Client: How does a binder grip a surface that mixes aromatic rings and prolines with polar and acidic side chains?

Consultant: It has to cover the oily patches without burying polar groups that lack partners. Here that surface belongs to an effector-binding domain-containing protein from Kribbella. Every structure and outcome we discuss is computed, not measured, with effects drawn from comparing predicted interfaces.

Client: The target sequence is: MGIEQPQTRTAVVQPTAVRRATLAQAELVNWFAEAYGEVAAYLGLHGLTPKGHPFARYHVRADGRFDVEAGFPIAGRIAGDCSVQPSTLPGGELAVVWYMGPYDQVGKAYATLADWISSQGGEADGEAWEIYYEPPTGDPSHWRTEVVQPYHLVSGDG

The starting minibinder, 87 residues long, is: MSFLEELVELAIETGDPDAYPAAAFAIYFAIALLYFYEKGDKEPIKFLAPDYDDEEIEELYEEFKEEFDELPDDVVEELEEIVERIR

Folding the sequences together gives this model.
């Protein structure tokens, strides 16, 4: 298991095709798995190909439920349907970290990134997301997940 | 316990909220190979593994298929329930 040193990346806004929901914890795994299938089916039906790897974005509400978003980056805006919607991932200054390892430890990458942002004198801007680069097979030490957190530096006087 | 069985059980039993999307990605990855690719629908797996060529995908499929044949019936039933909801 490995976590690389966080870095800054400047990016443009990334169009996406997603499903969204607000879910109880017990609903998450099946919903996300179904969501990737539904988005992939939408893209295939419309002759569209993702521009990159699948991603997930979520946060925990005060009531313990999860606001969630799952899908694929795409070249432009889709029309969508009752299930699959157009969305974006924010651009600007992004704090990024690579995590190499089993999925039950990905939370350590989020913590490392949050600590790094704070150590830079920064604050997070909105929700982070995670991107899955490798097949989850063989030795888990090779499973690459990237965690991305938009952020800004807190200016001092001067 | 096979790596496929471990992935599905991780998805079912993990308490770490940050692990849930990754576990679900792994479940859908298995579905893309075992239920779509096997029946000739290659788009789902190509969307999930865009850096892999056809030979690498075939190797992934054969690896997952070997593990699938050893899965407990209740794990297979859960995968099939998810597949039925995908349109």
């Amino acid at each position: 298991m490995g976590i690389e040193q966080p870095q800054t990346r400047t990016a443009v806004v990334q169009p996406t095709a997603v499903r969204r929901a607000t879910l109880a914890q017990a609903e998450l795994v099946n919903w996300f798995a179904e969501a990737y299938g539904e988005v992939a089916a939408y893209l295939g039906l419309h002759g569209l190909t993702p521009k990159g790897h699948p991603f997930a974005r979520y946060h925990v509400r005060a009531d313990g439920r999860f606001d969630v978003e799952a899908g694929f980056p795409i070249a432009g805006r889709i029309a969508g349907d009752c299930s699959v919607q157009p969305s974006t991932l924010p651009g600007g200054e992004l704090a990024v970290v690579w995590y190499m390892g089993p999925y039950d430890q990905v939370g350590k990458a989020y913590a490392t990134l949050a600590d790094w942002i704070s150590s830079q004198g920064g604050e997070a801007d909105g929700e982070a997301w995670e991107i899955y680069y490798e097949p989850p097979t063989g030795d888990p030490s090779h499973w690459r997940t990237e965690v991305v957190q938009p952020y800004h530096l807190v200016s001092g006087d001067g | 316990m096979s790596f496929l069985e471990e992935l599905v059980e991780l998805a079912i039993e993990t308490g770490d909220p940050d692990a849930y999307p990754a576990a679900a990605f792994a479940i859908y990855f298995a579905i893309a190979l075992l239920y779509f690719y096997e029946k000739g629908d290659k788009e789902p797996i190509k969307f999930l593994a865009p850096d892999y060529d056809d030979e690498e995908i075939e190797e992934l499929y054969e690896e997952f298929k070997e593990e699938f044949d050893e899965l407990p019936d209740d794990v297979v039933e859960e995968l099939e329930e998810i597949v039925e909801r995908i349109r």

Take Y28I. Binder Tyr28, in helix 2, rests on target Ala33, Tyr36 and Gly37. For binding, is this variant an upgrade or a downgrade?

Consultant: A large predicted downgrade. No reliable pose emerges, so its contacts are unknown. A flat ring may cover this stretch of target helix better than branched isoleucine.

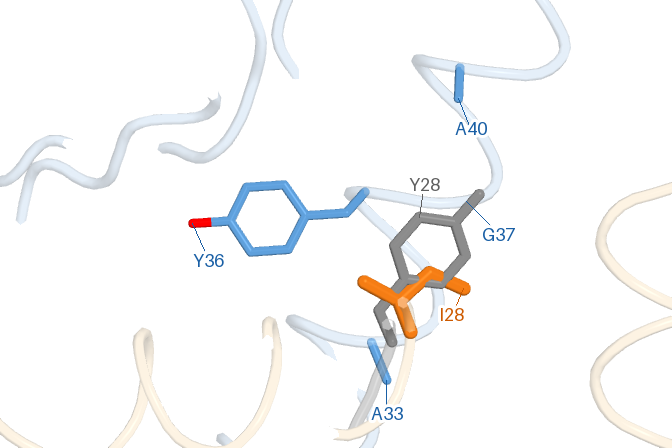
Y28I beside target Ala33, Tyr36 and Gly37, with the old side chain gray, the new one orange and target residues blue. The close-ups each come from a single predicted structure, whose polar contacts are dashed; the text counts only contacts that most of the models share.

Client: Binder Tyr20, in helix 2, touches target Leu28 and Val29 and hydrogen-bonds to Gln25. Is Y20N an upgrade over the current lead?

Consultant: No, a steep predicted downgrade. Asparagine bonds to the backbone of target Tyr103 but loses all three original partners, probably for lack of the ring's reach and surface.

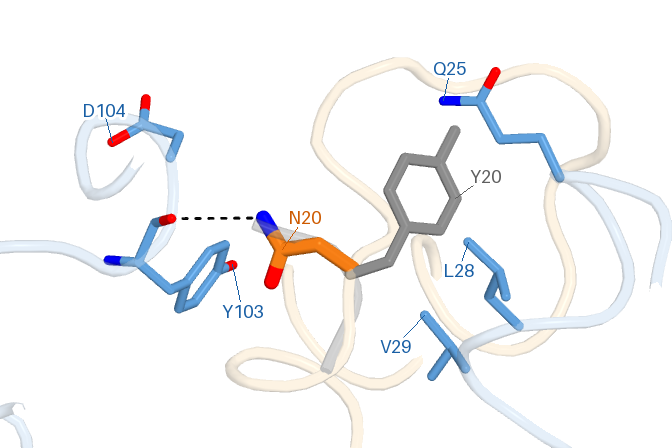
Y20N with target Gln25, Leu28, Val29 and Tyr103.

Client: Binder Ala22 meets target Tyr103 and Tyr132, its backbone bonding to the latter. Phe47, in helix 3, lies against target Ala40, Leu43, Thr49, Pro50 and Phe72. Briefly: A22G with F47K, and binding?

Consultant: The pair is predicted to impair it severely, leaving no trustworthy pose. Glycine could loosen helix 2, and lysine could put charge in an oily pocket, but neither can be blamed alone.

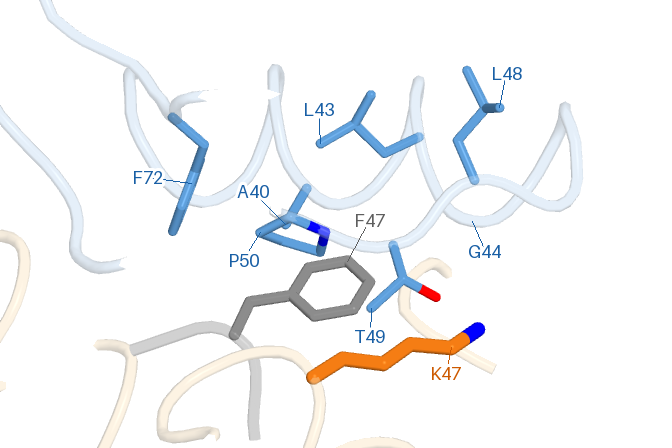
F47K with target Ala40, Leu43, Thr49, Pro50 and Phe72.

Client: Binder Ala24, in helix 2, contacts target Val29, Phe32 and Ala33. True or false: the A24G variant binds less tightly than the current lead.

Consultant: False; it is predicted to bind much more tightly and becomes the current lead. Glycine only grazes those residues, while binder Ala23 reaches target Val29 and Phe25 reaches target Tyr36. Removing the methyl group may let the helix settle closer.

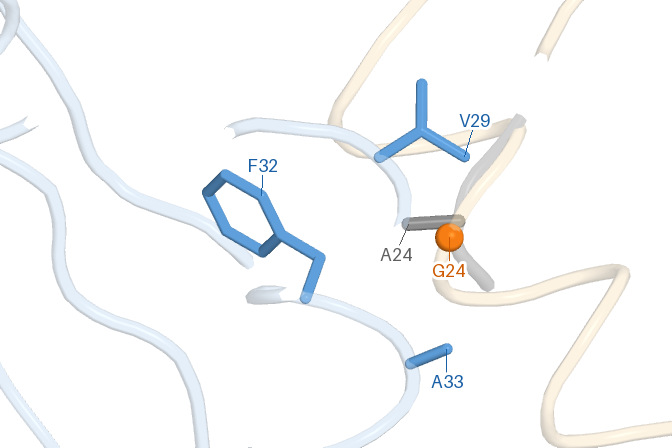
A24G with target Val29, Phe32 and Ala33.

Client: Binder Phe25 touches target Tyr36, Pro54, Tyr103, Tyr132 and Pro136; Glu78, in helix 5, brushes target Asn30. Will the target be bound less tightly after F25E with E78D?

Consultant: Yes, far less tightly in the prediction. Glu25 loses target Tyr103 and Pro136, and Asp78 has no stable contact. Burying an acid among rings is a plausible cost, though the edits aren't separated.

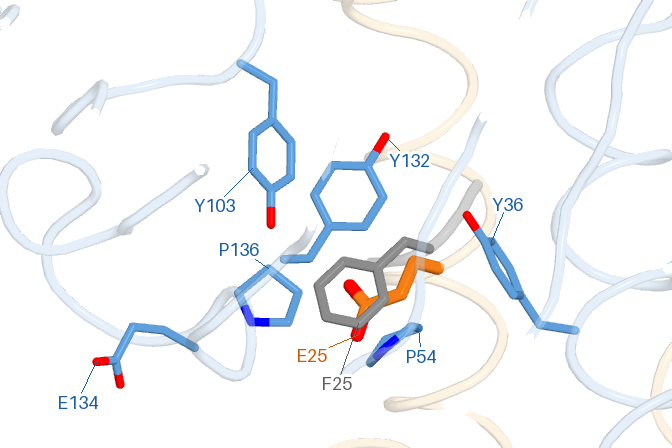
F25E with target Tyr36, Pro54, Tyr103, Tyr132 and Pro136.

Client: Binder Leu10, in helix 1, now has no lasting target contact, and Leu48, in helix 3, sits on target Pro54 and Phe72. Is L10E with L48I an upgrade or a downgrade?

Consultant: A predicted upgrade, so both join A24G in the current lead. Ile48 keeps the same partners, Glu10 skims target Asp104, and binder Gly15 gains a backbone hydrogen bond to target Gln25. The contacts don't show which edit helps.

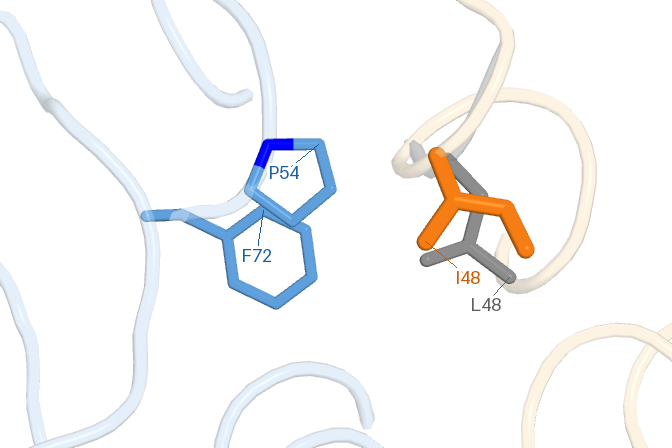
L48I with target Pro54 and Phe72.

Client: Binder Asp16, in a loop, lightly touches target Gln25 and Gly107. Is D16E an upgrade over the current lead?

Consultant: No, a predicted downgrade. Glutamate makes no consistent contact, and binder Phe3 leaves target Thr137. Aspartate may better cap the start of helix 2.

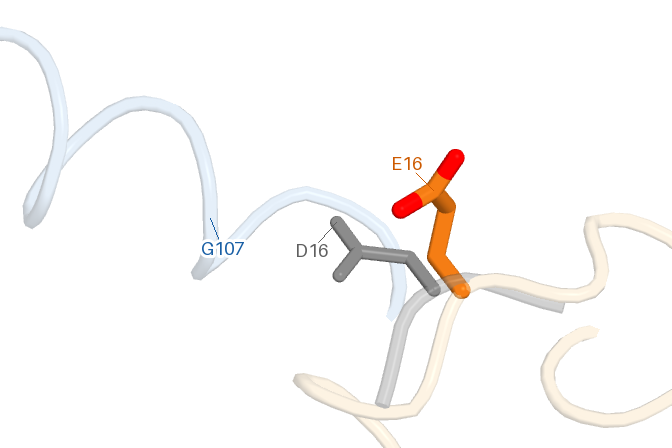
D16E near target Gly107.

Client: Binder Phe64, in helix 4, just grazes target Thr137. Briefly: F64R and binding?

Consultant: Essentially no predicted effect, so the current lead stays. Arginine hydrogen-bonds to Thr137, but a bond at the rim may merely replace one to water.

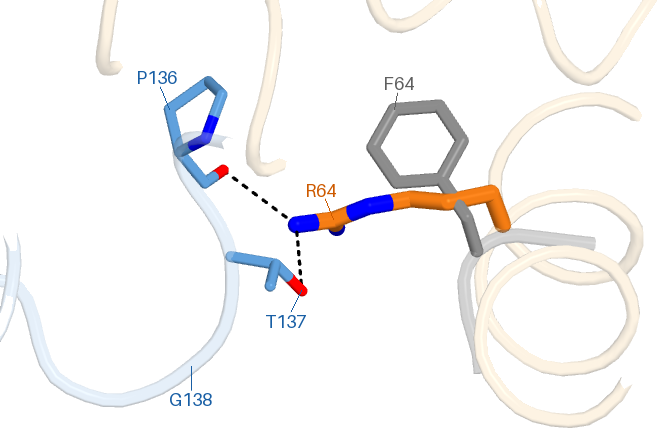
F64R with target Pro136, Thr137 and Gly138.

Client: Binder Ala22 sits against target Tyr103 and Tyr132, and Phe25 against target Tyr36, Pro54, Tyr132 and Pro136. True or false: A22Y with F25M binds less tightly than the current lead.

Consultant: True, much less tightly, as modelled. Met25 keeps those partners. Tyr22 adds target Val106, Pro136, Trp143 and a hydrogen bond to Thr145, but loses the backbone bond to Tyr132. Crowding could outweigh the added contacts, though either edit may contribute.

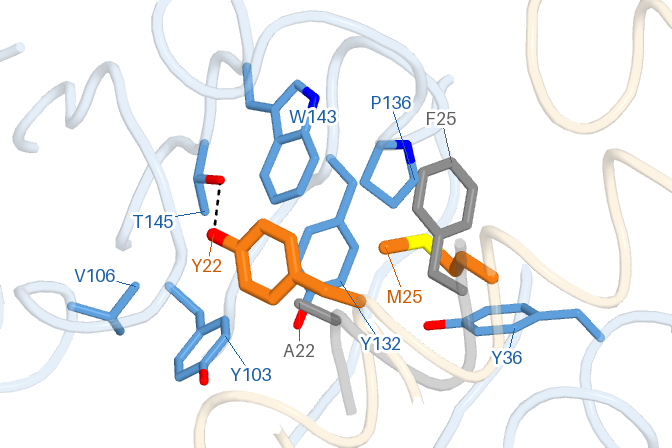
A22Y and F25M with target Tyr36, Tyr103, Tyr132, Trp143 and Thr145.

Client: Binder Phe3, in helix 1, leans on target Pro136, Thr137 and Trp143. Will the target be bound less tightly after F3I?

Consultant: No, about equally tightly by prediction, and the edit isn't kept. Isoleucine holds none of those contacts, suggesting they contribute little.

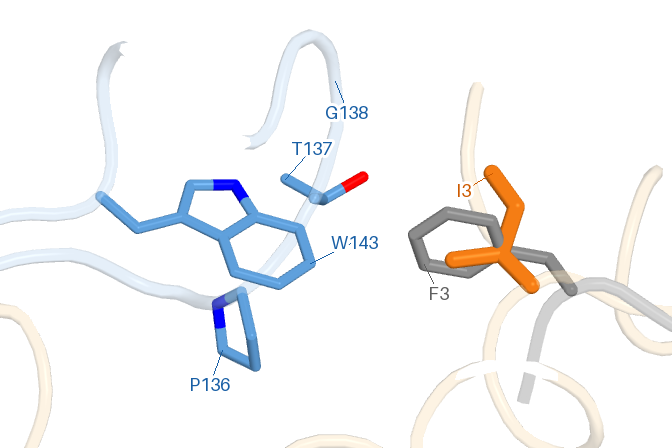
F3I with target Pro136, Thr137 and Trp143.

Client: What about A22R alone, where the binder's alanine touches target Tyr103 and bonds through its backbone to Tyr132? Upgrade or downgrade?

Consultant: A major predicted downgrade. Arginine touches both tyrosines, but the backbone bond disappears, as it did with Tyr22. Bulk here probably holds the helix away from the target.

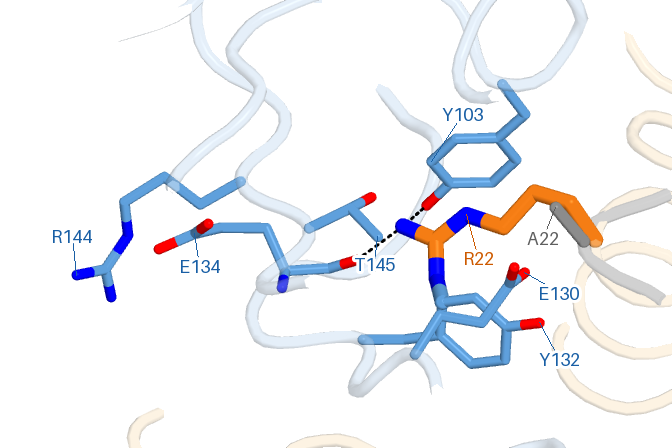
A22R with target Tyr103, Glu130, Tyr132 and Glu134.

Client: Binder Tyr20 engages target Gln25, Leu28 and Val29, while Phe29, also in helix 2, covers target Pro135, Pro136 and Thr137. Is Y20Q with F29L an upgrade over the current lead?

Consultant: No, a large computed downgrade. Gln20 loses target Gln25, and Leu29 loses Thr137. This fits Y20N in suggesting that position 20 needs its tyrosine, but leaves the share of F29L unknown.

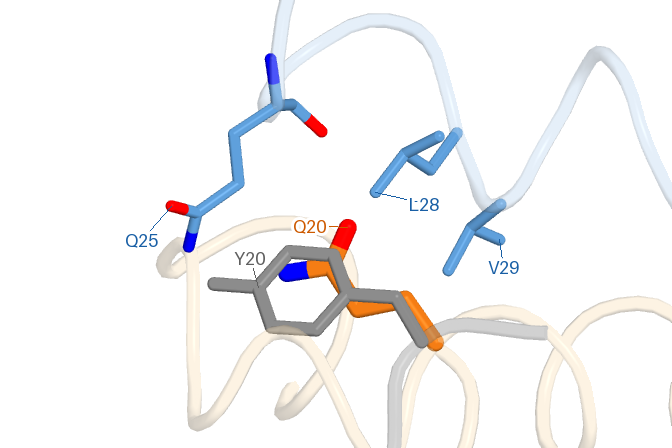
Y20Q with target Gln25, Leu28 and Val29.

Client: Binder Ala19, in helix 2, has faint contact with target Tyr103, Asp104 and Val106. Briefly: A19V and binding?

Consultant: It is expected to impair it. Valine presses on Asp104, and binder Tyr20 loses its bond to target Gln25. The branched side chain may nudge the helix out of position.

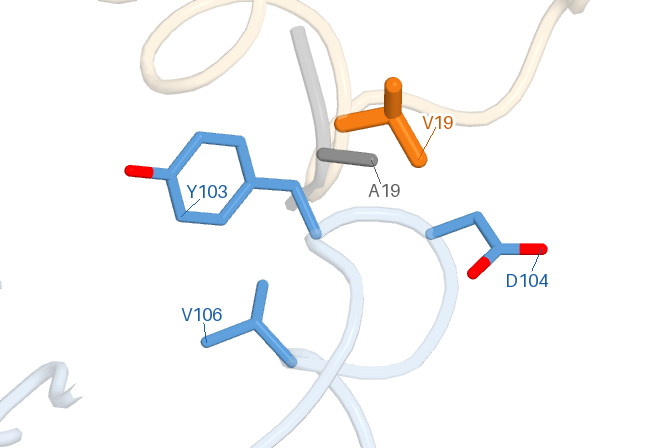
A19V with target Tyr103, Asp104 and Val106.

Client: Binder Ile82, in helix 5, rests on target Ala33 and Glu34. True or false: the I82R variant binds less tightly than the current lead.

Consultant: True; predicted binding is far weaker. Arginine hydrogen-bonds to target Asn30 instead, and binder Arg85 and Ile86 stop packing against Glu34. Isoleucine's nonpolar bulk probably seats this helix.

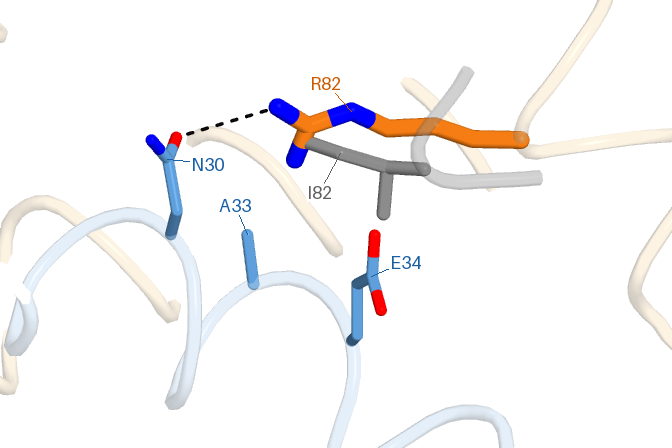
I82R with target Asn30, Ala33 and Glu34.

Client: Binder Ala23, in helix 2, touches target Val29, and Ile82 touches target Ala33 and Glu34. Will the target be bound less tightly after A23N with I82S?

Consultant: Yes, much less tightly, as predicted. Asn23 still meets Val29, but Ser82 has no steady partner. That agrees with a need for nonpolar bulk at 82, although A23N may also cost something.

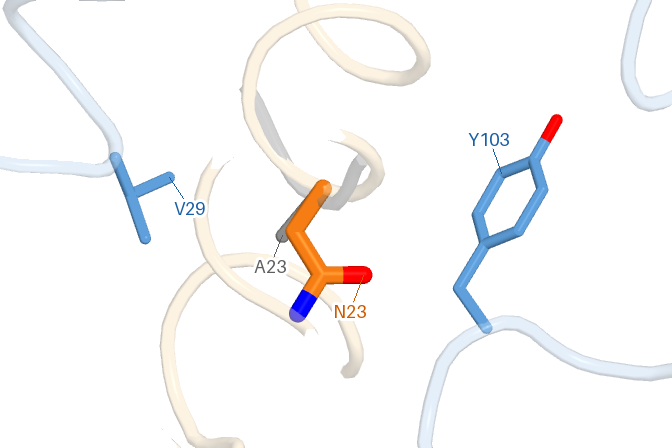
A23N with target Val29 and Tyr103.

Client: Binder Tyr52, in a loop, lies on target Pro135. Is Y52F an upgrade or a downgrade?

Consultant: Neither; a predicted sideways move, and it isn't adopted. Phenylalanine keeps the proline contact, so the hydroxyl seems dispensable.

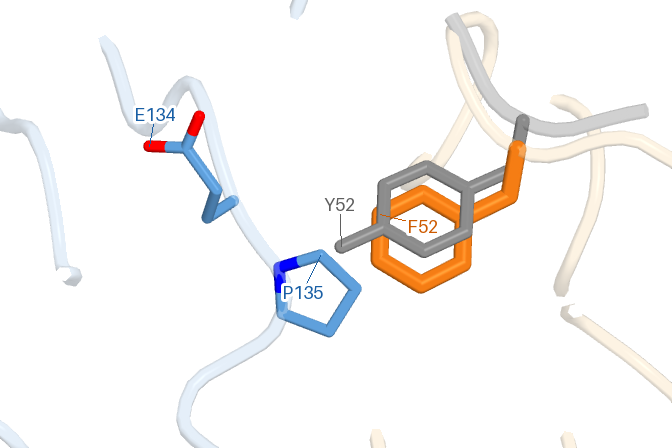
Y52F with target Glu134 and Pro135.

Client: Which design is best overall?

Consultant: The one carrying A24G, L10E and L48I. It has a confidently modelled interface and is predicted to bind far better than the start.

Its sequence is: MSFLEELVEEAIETGDPDAYPAAGFAIYFAIALLYFYEKGDKEPIKFIAPDYDDEEIEELYEEFKEEFDELPDDVVEELEEIVERIR

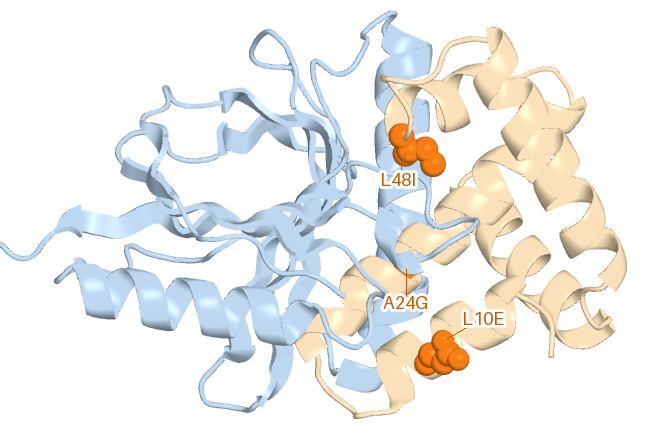
The final complex, target pale blue and binder pale orange, with side chains that differ from the start as orange spheres.

Client: So what does this target want from a binder?

Consultant: The predictions favor a closely seated helix 2, with small residues where it approaches the target: glycine at 24 and alanine at 19 and 22, the last preserving the backbone bond to target Tyr132. Around them, they favor tyrosine at binder position 20, against target Gln25, Leu28 and Val29, and at 28, against target Ala33, Tyr36 and Gly37. Helix 5 appears to need a nonpolar residue such as isoleucine at 82.

Binder Phe25, Phe29 and Phe47 cover nonpolar patches and look worth keeping, though they were changed only in paired edits; likewise, Glu10 and Ile48 are supported only together. Aspartate is preferred to glutamate at 16, while positions 3, 52 and 64 tolerate the substitutions tried.

The predictions argue against adding bulk at 19 or 22, replacing the tyrosines at 20 and 28 with smaller side chains, or trading nonpolar packing for a new hydrogen bond.